Substitutions in a nanobody against a phosphate ABC transporter substrate-binding protein

The target was a phosphate ABC transporter substrate-binding protein from Zoogloeaceae, or possibly one domain of it: MAIHIVTAEQGHLRQLQRDEAELLFLGRRTTAADGTPVILIDLPAGPIRDRFYLLLTGKNPQQTRAYWSRQVFTGRARPPLEAHSIEQAIEWLLQTPGTVAYLPASNGDARLRVLMRLQ

The starting binder was a nanobody of 124 residues: QVQLQQSGGGLVQAGGSLRLSCAASGRTLSLYNMGWFRQAPGKEREFVGGIRSSDGSTTYADSVRGRFTISRDDAKATVYLQMNSLKPEDTAVYYCATAPKFVTDLSFAYAHIWGQGTQVTVSS

This is the structural model for those sequences.
Amino acid sequence: MAIHIVTAEQGHLRQLQRDEAELLFLGRRTTAADGTPVILIDLPAGPIRDRFYLLLTGKNPQQTRAYWSRQVFTGRARPPLEAHSIEQAIEWLLQTPGTVAYLPASNGDARLRVLMRLQ
Amino acid sequence: QVQLQQSGGGLVQAGGSLRLSCAASGRTLSLYNMGWFRQAPGKEREFVGGIRSSDGSTTYADSVRGRFTISRDDAKATVYLQMNSLKPEDTAVYYCATAPKFVTDLSFAYAHIWGQGTQVTVSS
């Protein structure tokens, strides 16, 4: 299952490098390399989210949960805001400038721009 | 691109009042919730209060509840922080910031566009 990192077609951000994306989704950065502010959206817990974090960061679900528990406990960062569904994630992407999410490639939408492809 | 321009800070005696302004570009007030945050020297930035785009409802940190009021003027695309009964502990740089309209928690973690900051100094 191929996963794409996406934003709204009208958005400023054109692409992401892998290292940028990893830092963003681990809460180590809040802006892209060009200085563009980014708000991240998570999909619900499940196979798509698990595959995304494994492909991007090399973390399995337990490792991802432990990472965020440490970040939240120490006040260093919070995980991305979780949508209830792929459909809601798309709604949020289109509604709010500066948002970035990940989706299965099969959920492609002409109103969205692909910033990066995972696999 | 969203831009936030702040004004209205300064020096005031304890017990006094100030009003801070945050002028937003374009349709920002219809697309985003707005929040006020502050950072005192040597401390972490903290939430002061916020106002929701959807219904204009407000929420405040306990430390300022009853003393500070957030309002907005849609015609001027501006959000205000009215600060009354000021204390030396309120001395800080104050920031306005945006949060996505769909975020129900206006806390610092989800704010993404920040104003430039305005110094407020409360002397005893």

The site combined strand residues Ile39, Ile41 and Thr99 of the target with Trp92 and Gln95 on a helix. Loops supplied the rest, including Pro37 and Val38, Arg76 to Pro79, Leu81, and Thr96 to Gly98. Numbering is sequential along each chain and follows no antibody scheme. Nothing here was measured; every structure and every effect on binding is a prediction. Each variant was made from the best design so far, called the template.

The first variant combined Leu31→Ile in the binder's CDR1 with Ala99→Gln, Ala109→Tyr and His112→Leu in CDR3. The starting nanobody could not be placed reliably on the target, so the old residues had no assignable contacts. Together the substitutions appeared to improve predicted binding, and this variant became the template. Leu112 lay against target Pro37, Val38, Ile39 and Gly98, while Tyr109 rested on target Ala77 and Arg78 and hydrogen-bonded to the backbone of Gly75. Ile31 only grazed target Gln95 and Pro97, and Gln99 had no lasting partner. A leucine on a largely nonpolar patch and an aromatic ring against an arginine both make chemical sense, but the gain could not be assigned to any one substitution.

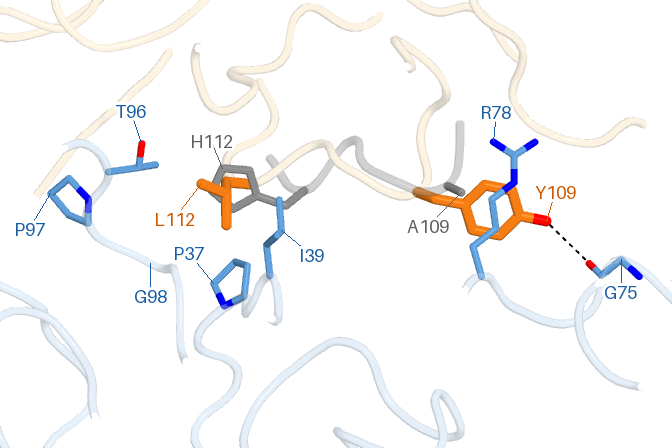
His112→Leu and Ala109→Tyr, with old side chains in gray, new ones in orange, and target residues including Pro37, Ile39, Gly75 and Arg78 in blue. In every panel, a dashed line is a polar contact in that particular model; only those that persist from model to model count as bonds in the text.

Tyr110→Trp enlarged a CDR3 ring that lay against target Arg78 and Leu81. Computationally, this variant bound far less favorably than the template and was dropped. It had no dependable placement from which to read new contacts. The indole may have been too bulky for the space by those two residues, or the tyrosine hydroxyl may have been needed.

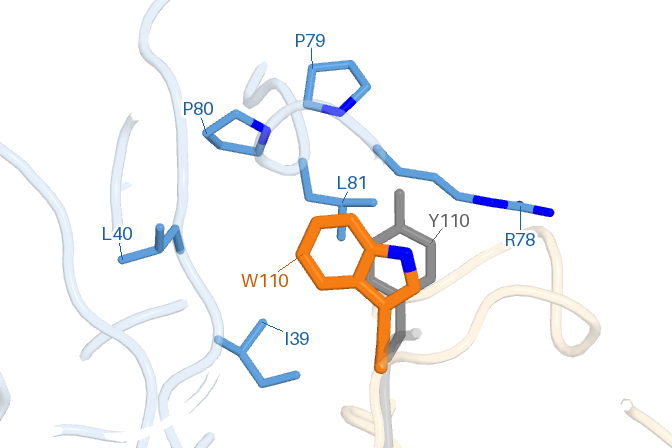
Tyr110→Trp beside target Ile39, Arg78, Pro79 and Leu81.

Next door, Ala111→Ser added a hydroxyl to a side chain that just reached target Ile39. The substitution was predicted to weaken binding greatly, and the template was kept. The nanobody no longer settled into a clear position. A polar group may be costly so near a hydrophobic side chain, although the alanine's faint contact hardly explained the size of the loss.

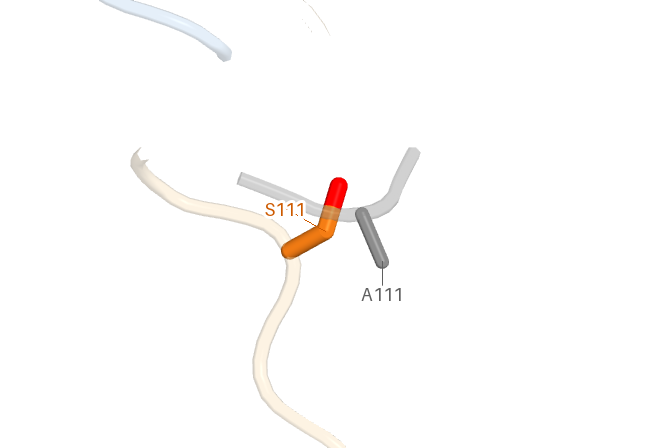
Ala111→Ser, with no target residue near enough to be drawn.

Ala111→Ile replaced the same alanine, at the edge of target Ile39, with a branched hydrocarbon. In this binder it was a large improvement for predicted binding, and it was carried forward. Yet Ile111 only brushed target Pro37 and Ile39. Elsewhere, binder Tyr32 lost its packing against target Thr96 and its hydrogen bond to the Pro97 backbone, and binder Ile113 lost its packing against Pro37. These contacts did not account for the gain. One possibility is that isoleucine steadied a CDR3 conformation suited to the site.

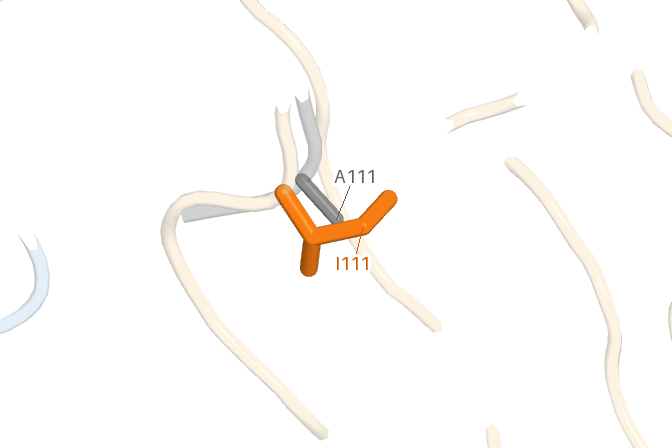
Ala111→Ile, with no target residue within drawing distance.

In CDR1, Tyr32→Thr removed a ring that now made only light contact with target Thr96. The substitution appeared to impair modelled binding and was not kept. Thr32 made no persistent contact with the target, although binder Leu112 gained one with Thr96. The shorter side chain probably could not reach as far as the tyrosine, or gave less support to the neighboring loops.

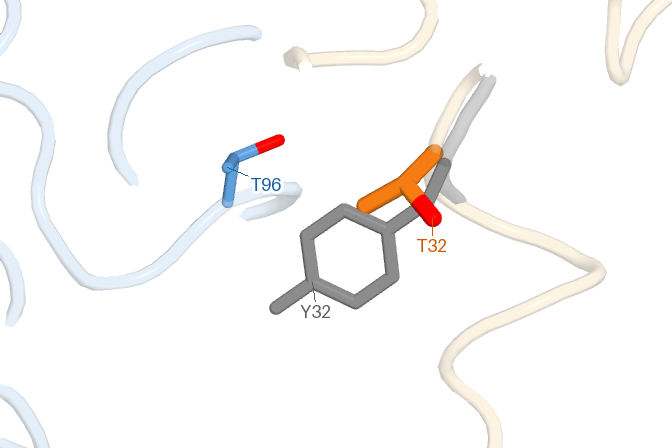
Tyr32→Thr near target Thr96.

Ile111→Arg put a long, charged side chain where the binder's isoleucine had skimmed target Pro37 and Ile39. The computed binding compared very unfavorably with that of the template, so isoleucine stayed. No reliable complex emerged. As with serine, the likely difficulty was polarity in nonpolar surroundings, here compounded by size.

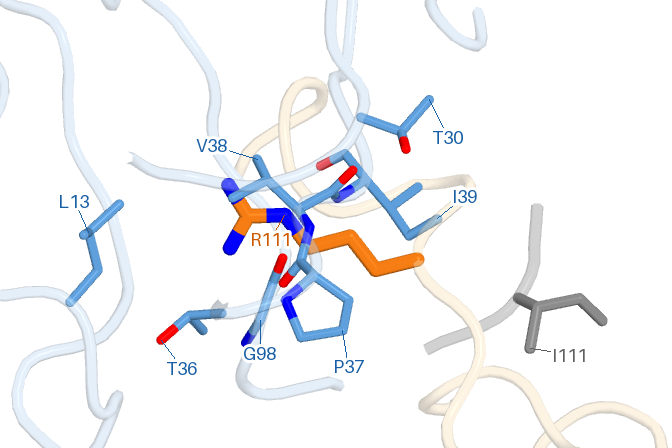
Ile111→Arg, superposed on the template's pose, with target residues including Thr36, Pro37, Val38 and Ile39.

Another variant joined Ile31→Asn in CDR1 to Lys101→Pro, Val103→Ile and Thr104→Asp in CDR3. In the template, Ile31 grazed target Gln95 and Thr96, Lys101 grazed Gln95, Val103 sat against Leu81, and Thr104 had no regular partner. The set was predicted to weaken binding sharply and was discarded. Pro101 packed against target Gln95 and Ile103 kept the Leu81 contact, while Asn31 and Asp104 held no steady contact. Proline may have strained the loop, or the loss of a hydrophobic residue at 31 may have mattered, but these effects could not be separated.

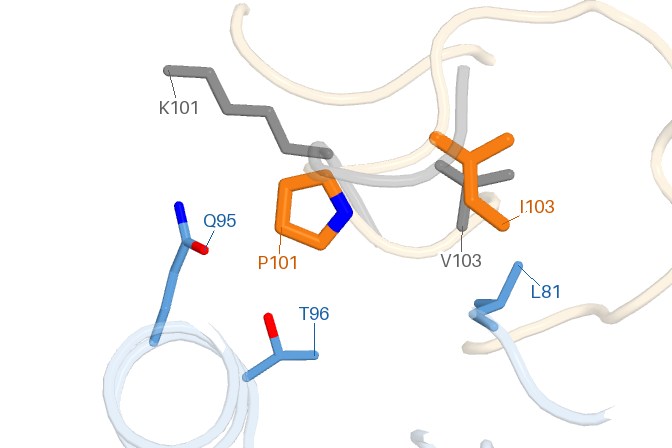
Lys101→Pro and Val103→Ile with target Leu81, Gln95 and Thr96.

Tyr32→Leu exchanged the CDR1 ring at the fringe of target Thr96 for an aliphatic side chain. This was a setback for predicted binding, and the template stood. Like threonine, leucine made no lasting contact with the target. Since both a small polar residue and a hydrophobic one fell short, the tyrosine's length or aromatic shape was probably what counted.

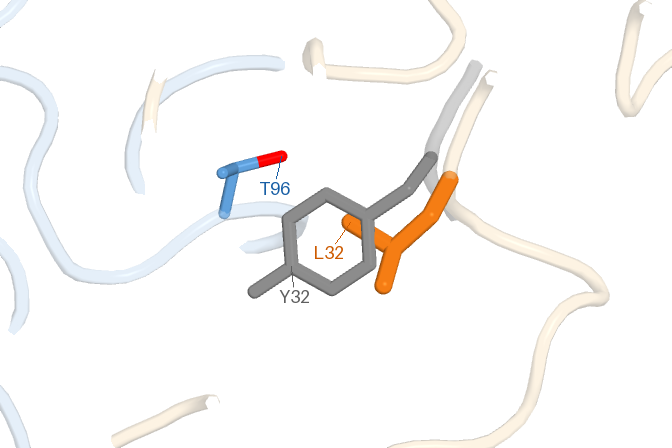
Tyr32→Leu near target Thr96.

Phe108→Trp enlarged a CDR3 aromatic residue that had no consistent contact with the target. It appeared to improve computed binding, and the variant became the template. Trp108 did not engage the target either, but its neighbors changed. Binder Ser107 gained a hydrogen bond to target Arg78, Tyr109 gained one to that arginine's backbone, and Leu112 picked up packing against Val38, while binder Phe102 lost its contact with target Leu81. The benefit was presumably indirect, with the larger ring adjusting how CDR3 met the Arg78 loop.

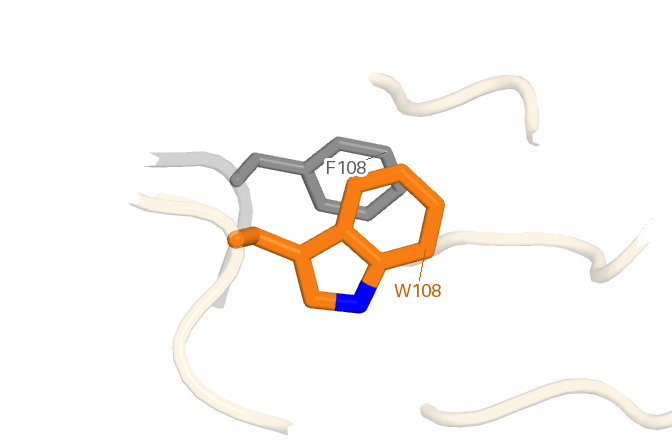
Phe108→Trp, with no target residue close enough to appear.

In CDR2, Ser53→Ala took the hydroxyl from a residue with no stable partner on the target. Computationally, the variant bound comparably to the template, which was retained. Ala53 was equally unengaged, suggesting that this hydroxyl contributed little to the interface.

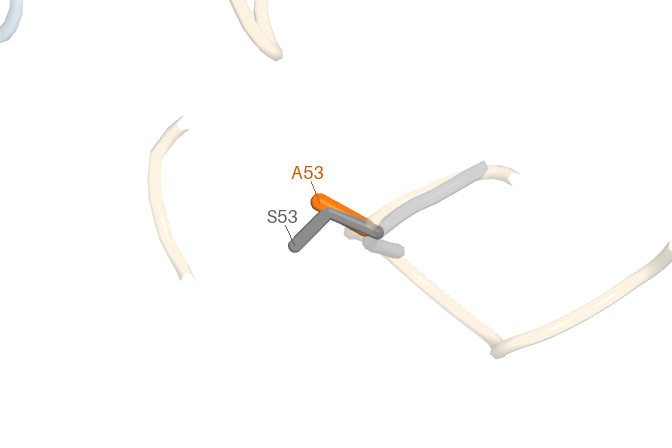
Ser53→Ala, with no target residue in drawing range.

Lys101→Gln, Phe102→Gly, Asp105→Glu and Leu112→Trp were made together in CDR3. Lys101 and Asp105 had lightly touched target Gln95 and Arg78, respectively. Phe102 had rested on target Trp92 and Thr99, and Leu112 on Pro37, Val38, Ile39 and Gly98. The combination was predicted to weaken binding severely and was rejected. The binder's position became uncertain. Stripping a ring from one contact while crowding another with tryptophan seemed a likelier cause than the two milder changes, though this variant could not distinguish them.

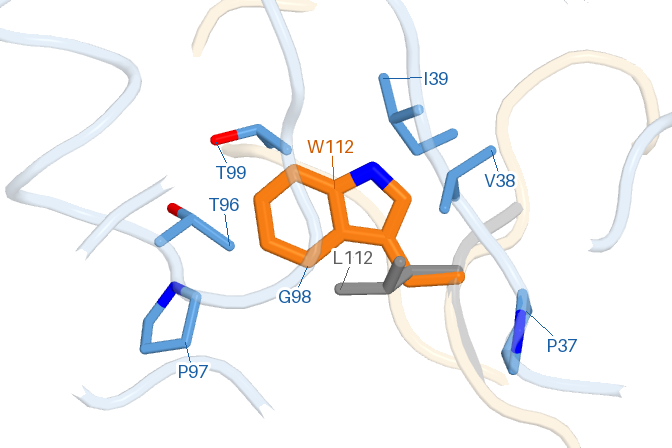
Leu112→Trp, overlaid on the template's pose, with target Pro37 to Ile39 and Thr96 to Thr99.

A different CDR3 set comprised Pro100→Gly, Phe102→Trp, Ile111→Thr and Leu112→Met. Pro100 had packed against target Ile39 and Thr96, Phe102 against Trp92 and Thr99, and Leu112 against the patch around Val38, while Ile111 had just reached Ile39. The set was a major setback for predicted binding and was not adopted. No trustworthy arrangement of the two proteins was found. Several nonpolar contacts had been reshaped at once, so no single substitution could be blamed.

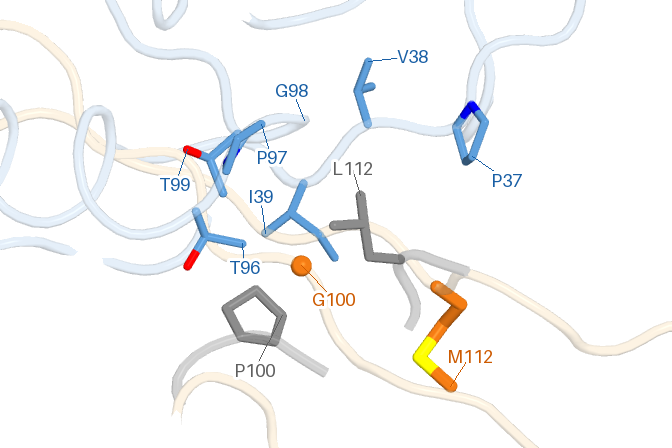
Leu112→Met and Pro100→Gly, overlaid on the template's pose, with target residues including Pro37, Ile39, Thr96 and Gly98.

Pro100→Gly was then made alone, removing the binder's ring from against target Ile39 and Thr96. It appeared to impair modelled binding greatly, and proline was kept. Again the nanobody lacked a well-defined position. Glycine gives up both packing surface and backbone rigidity, and either loss could have been responsible. This substitution might have sufficed to sink the preceding set, although that did not clear its companions.

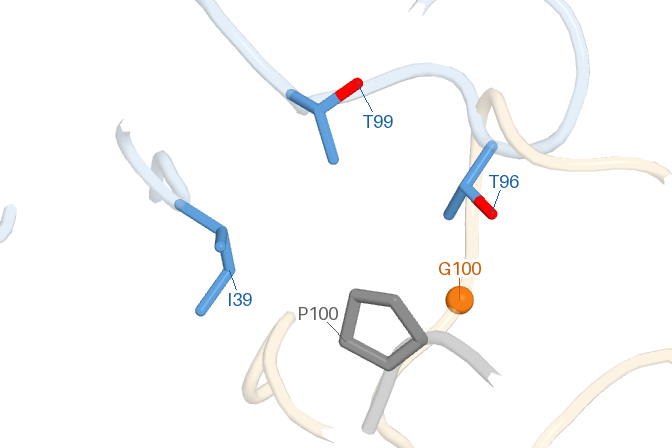
Pro100→Gly, superposed on the template's pose, with target Ile39, Thr96 and Thr99.

The next variant carried Ile31→Thr in CDR1 with Asp105→Ala, Ser107→Gly and Tyr109→Gln in CDR3. Ile31 had packed against target Gln95, and the others had converged on target Arg78. Asp105 brushed it, Ser107 hydrogen-bonded to it, and Tyr109 bonded to its backbone while lying against it and Ala77. In the computation, this variant bound much less favorably than the template and was set aside. It could not be placed with confidence. Dismantling the contacts around Arg78 was a plausible cause, but the share of each substitution remained unknown.

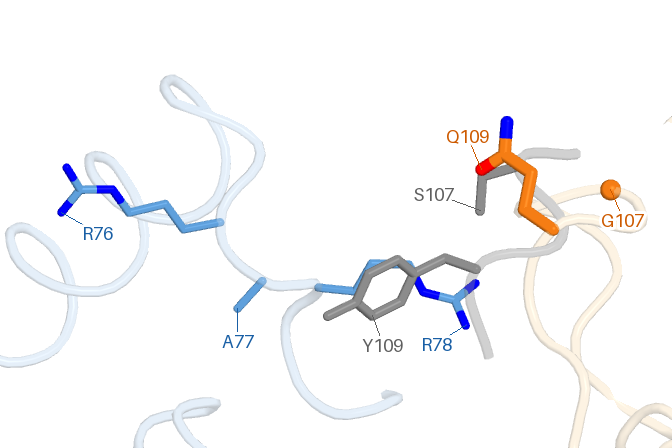
Tyr109→Gln and Ser107→Gly beside target Arg76, Ala77 and Arg78.

Ile111→Leu moved the branch point of a binder side chain that was in marginal contact with target Ile39. It was predicted to weaken binding, so the template was unchanged. Leu111 grazed target Pro37 and Ile39, and Arg27 in CDR1 lost its packing against target Pro97. Because the two isomers are similarly hydrophobic, shape probably mattered here too, perhaps through the effect of branching near the backbone on the loop.

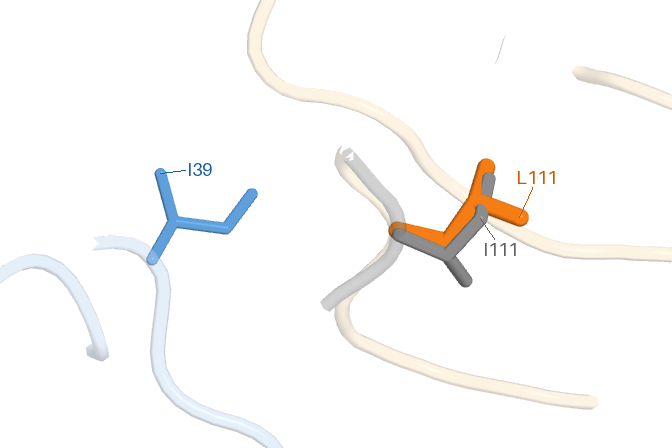
Ile111→Leu near target Ile39.

Phe102→Leu replaced the CDR3 ring that lay against target Trp92 and Thr99. On its own, this was a large setback for predicted binding, and phenylalanine was retained. The variant had no convincing placement on the target. Leucine is shorter and lacks a flat aromatic face, so it probably could not reproduce the fit against the tryptophan.

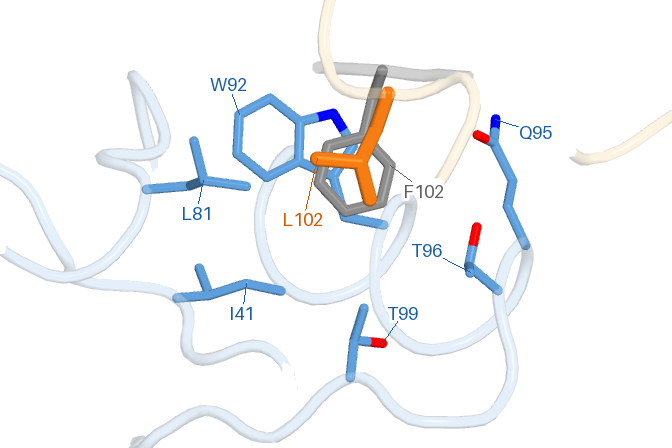
Phe102→Leu among target residues including Ile41, Leu81, Trp92 and Thr99.

Leu112→Ile altered the CDR3 side chain seated on target Pro37, Val38, Ile39 and Gly98. It appeared to impair computed binding and was not carried forward. Ile112 kept the other contacts but lost Pro37. Binder Ser107 gained packing against target Arg78, while Tyr109 lost its hydrogen bond to that residue's backbone and binder Arg27 came away from target Pro97. Leucine likely fitted this patch better, with small changes in its seating felt across the interface.

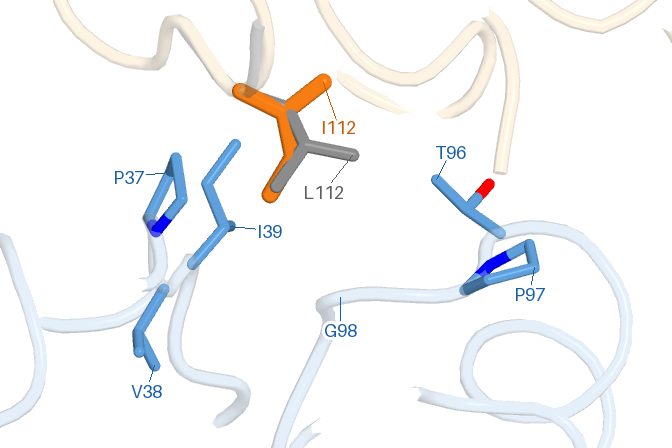
Leu112→Ile with target Pro37 to Ile39 and Thr96 to Gly98.

The best design overall was therefore the template carrying Leu31→Ile, Ala99→Gln, Phe108→Trp, Ala109→Tyr, Ala111→Ile and His112→Leu. It had a confidently modelled interface and was predicted to bind far better than the starting nanobody.

Its sequence was: QVQLQQSGGGLVQAGGSLRLSCAASGRTLSIYNMGWFRQAPGKEREFVGGIRSSDGSTTYADSVRGRFTISRDDAKATVYLQMNSLKPEDTAVYYCATQPKFVTDLSWYYILIWGQGTQVTVSS

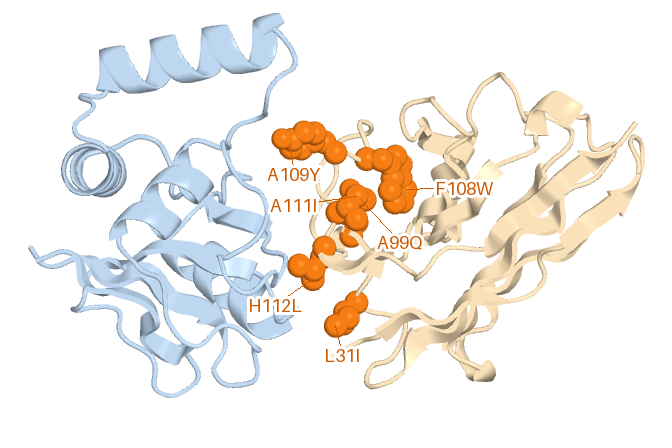
The whole final complex, with the target in pale blue, the binder in pale orange, and side chains that differ from the start as orange spheres.

For this target, the predictions favored an interface carried by CDR3, with CDR1 adding Arg27 against target Pro97 and Ile31 against Gln95. Much of it called for nonpolar side chains of particular shapes: proline at binder position 100 against Ile39 and Thr96, phenylalanine at 102 against Trp92 and Thr99, and leucine at 112 on Pro37, Val38, Ile39 and Gly98. Around target Arg78, the favored design used aromatic rings and hydrogen bonds. Binder Ser107 bonded to the arginine, while Tyr109 and Tyr110 packed against it and bonded to the target backbone at Arg78 and Pro79, respectively. Binder Val103 and Tyr110 also covered target Leu81.

The predictions further favored isoleucine at binder position 111, tryptophan at 108 and tyrosine at 32, although these touched the target little or not at all. They argued against polar or charged residues at 111, glycine at 100, tryptophan at 110, and smaller nonaromatic residues at 32 or 102. Even an exchange between leucine and isoleucine, at either 111 or 112, carried a predicted cost.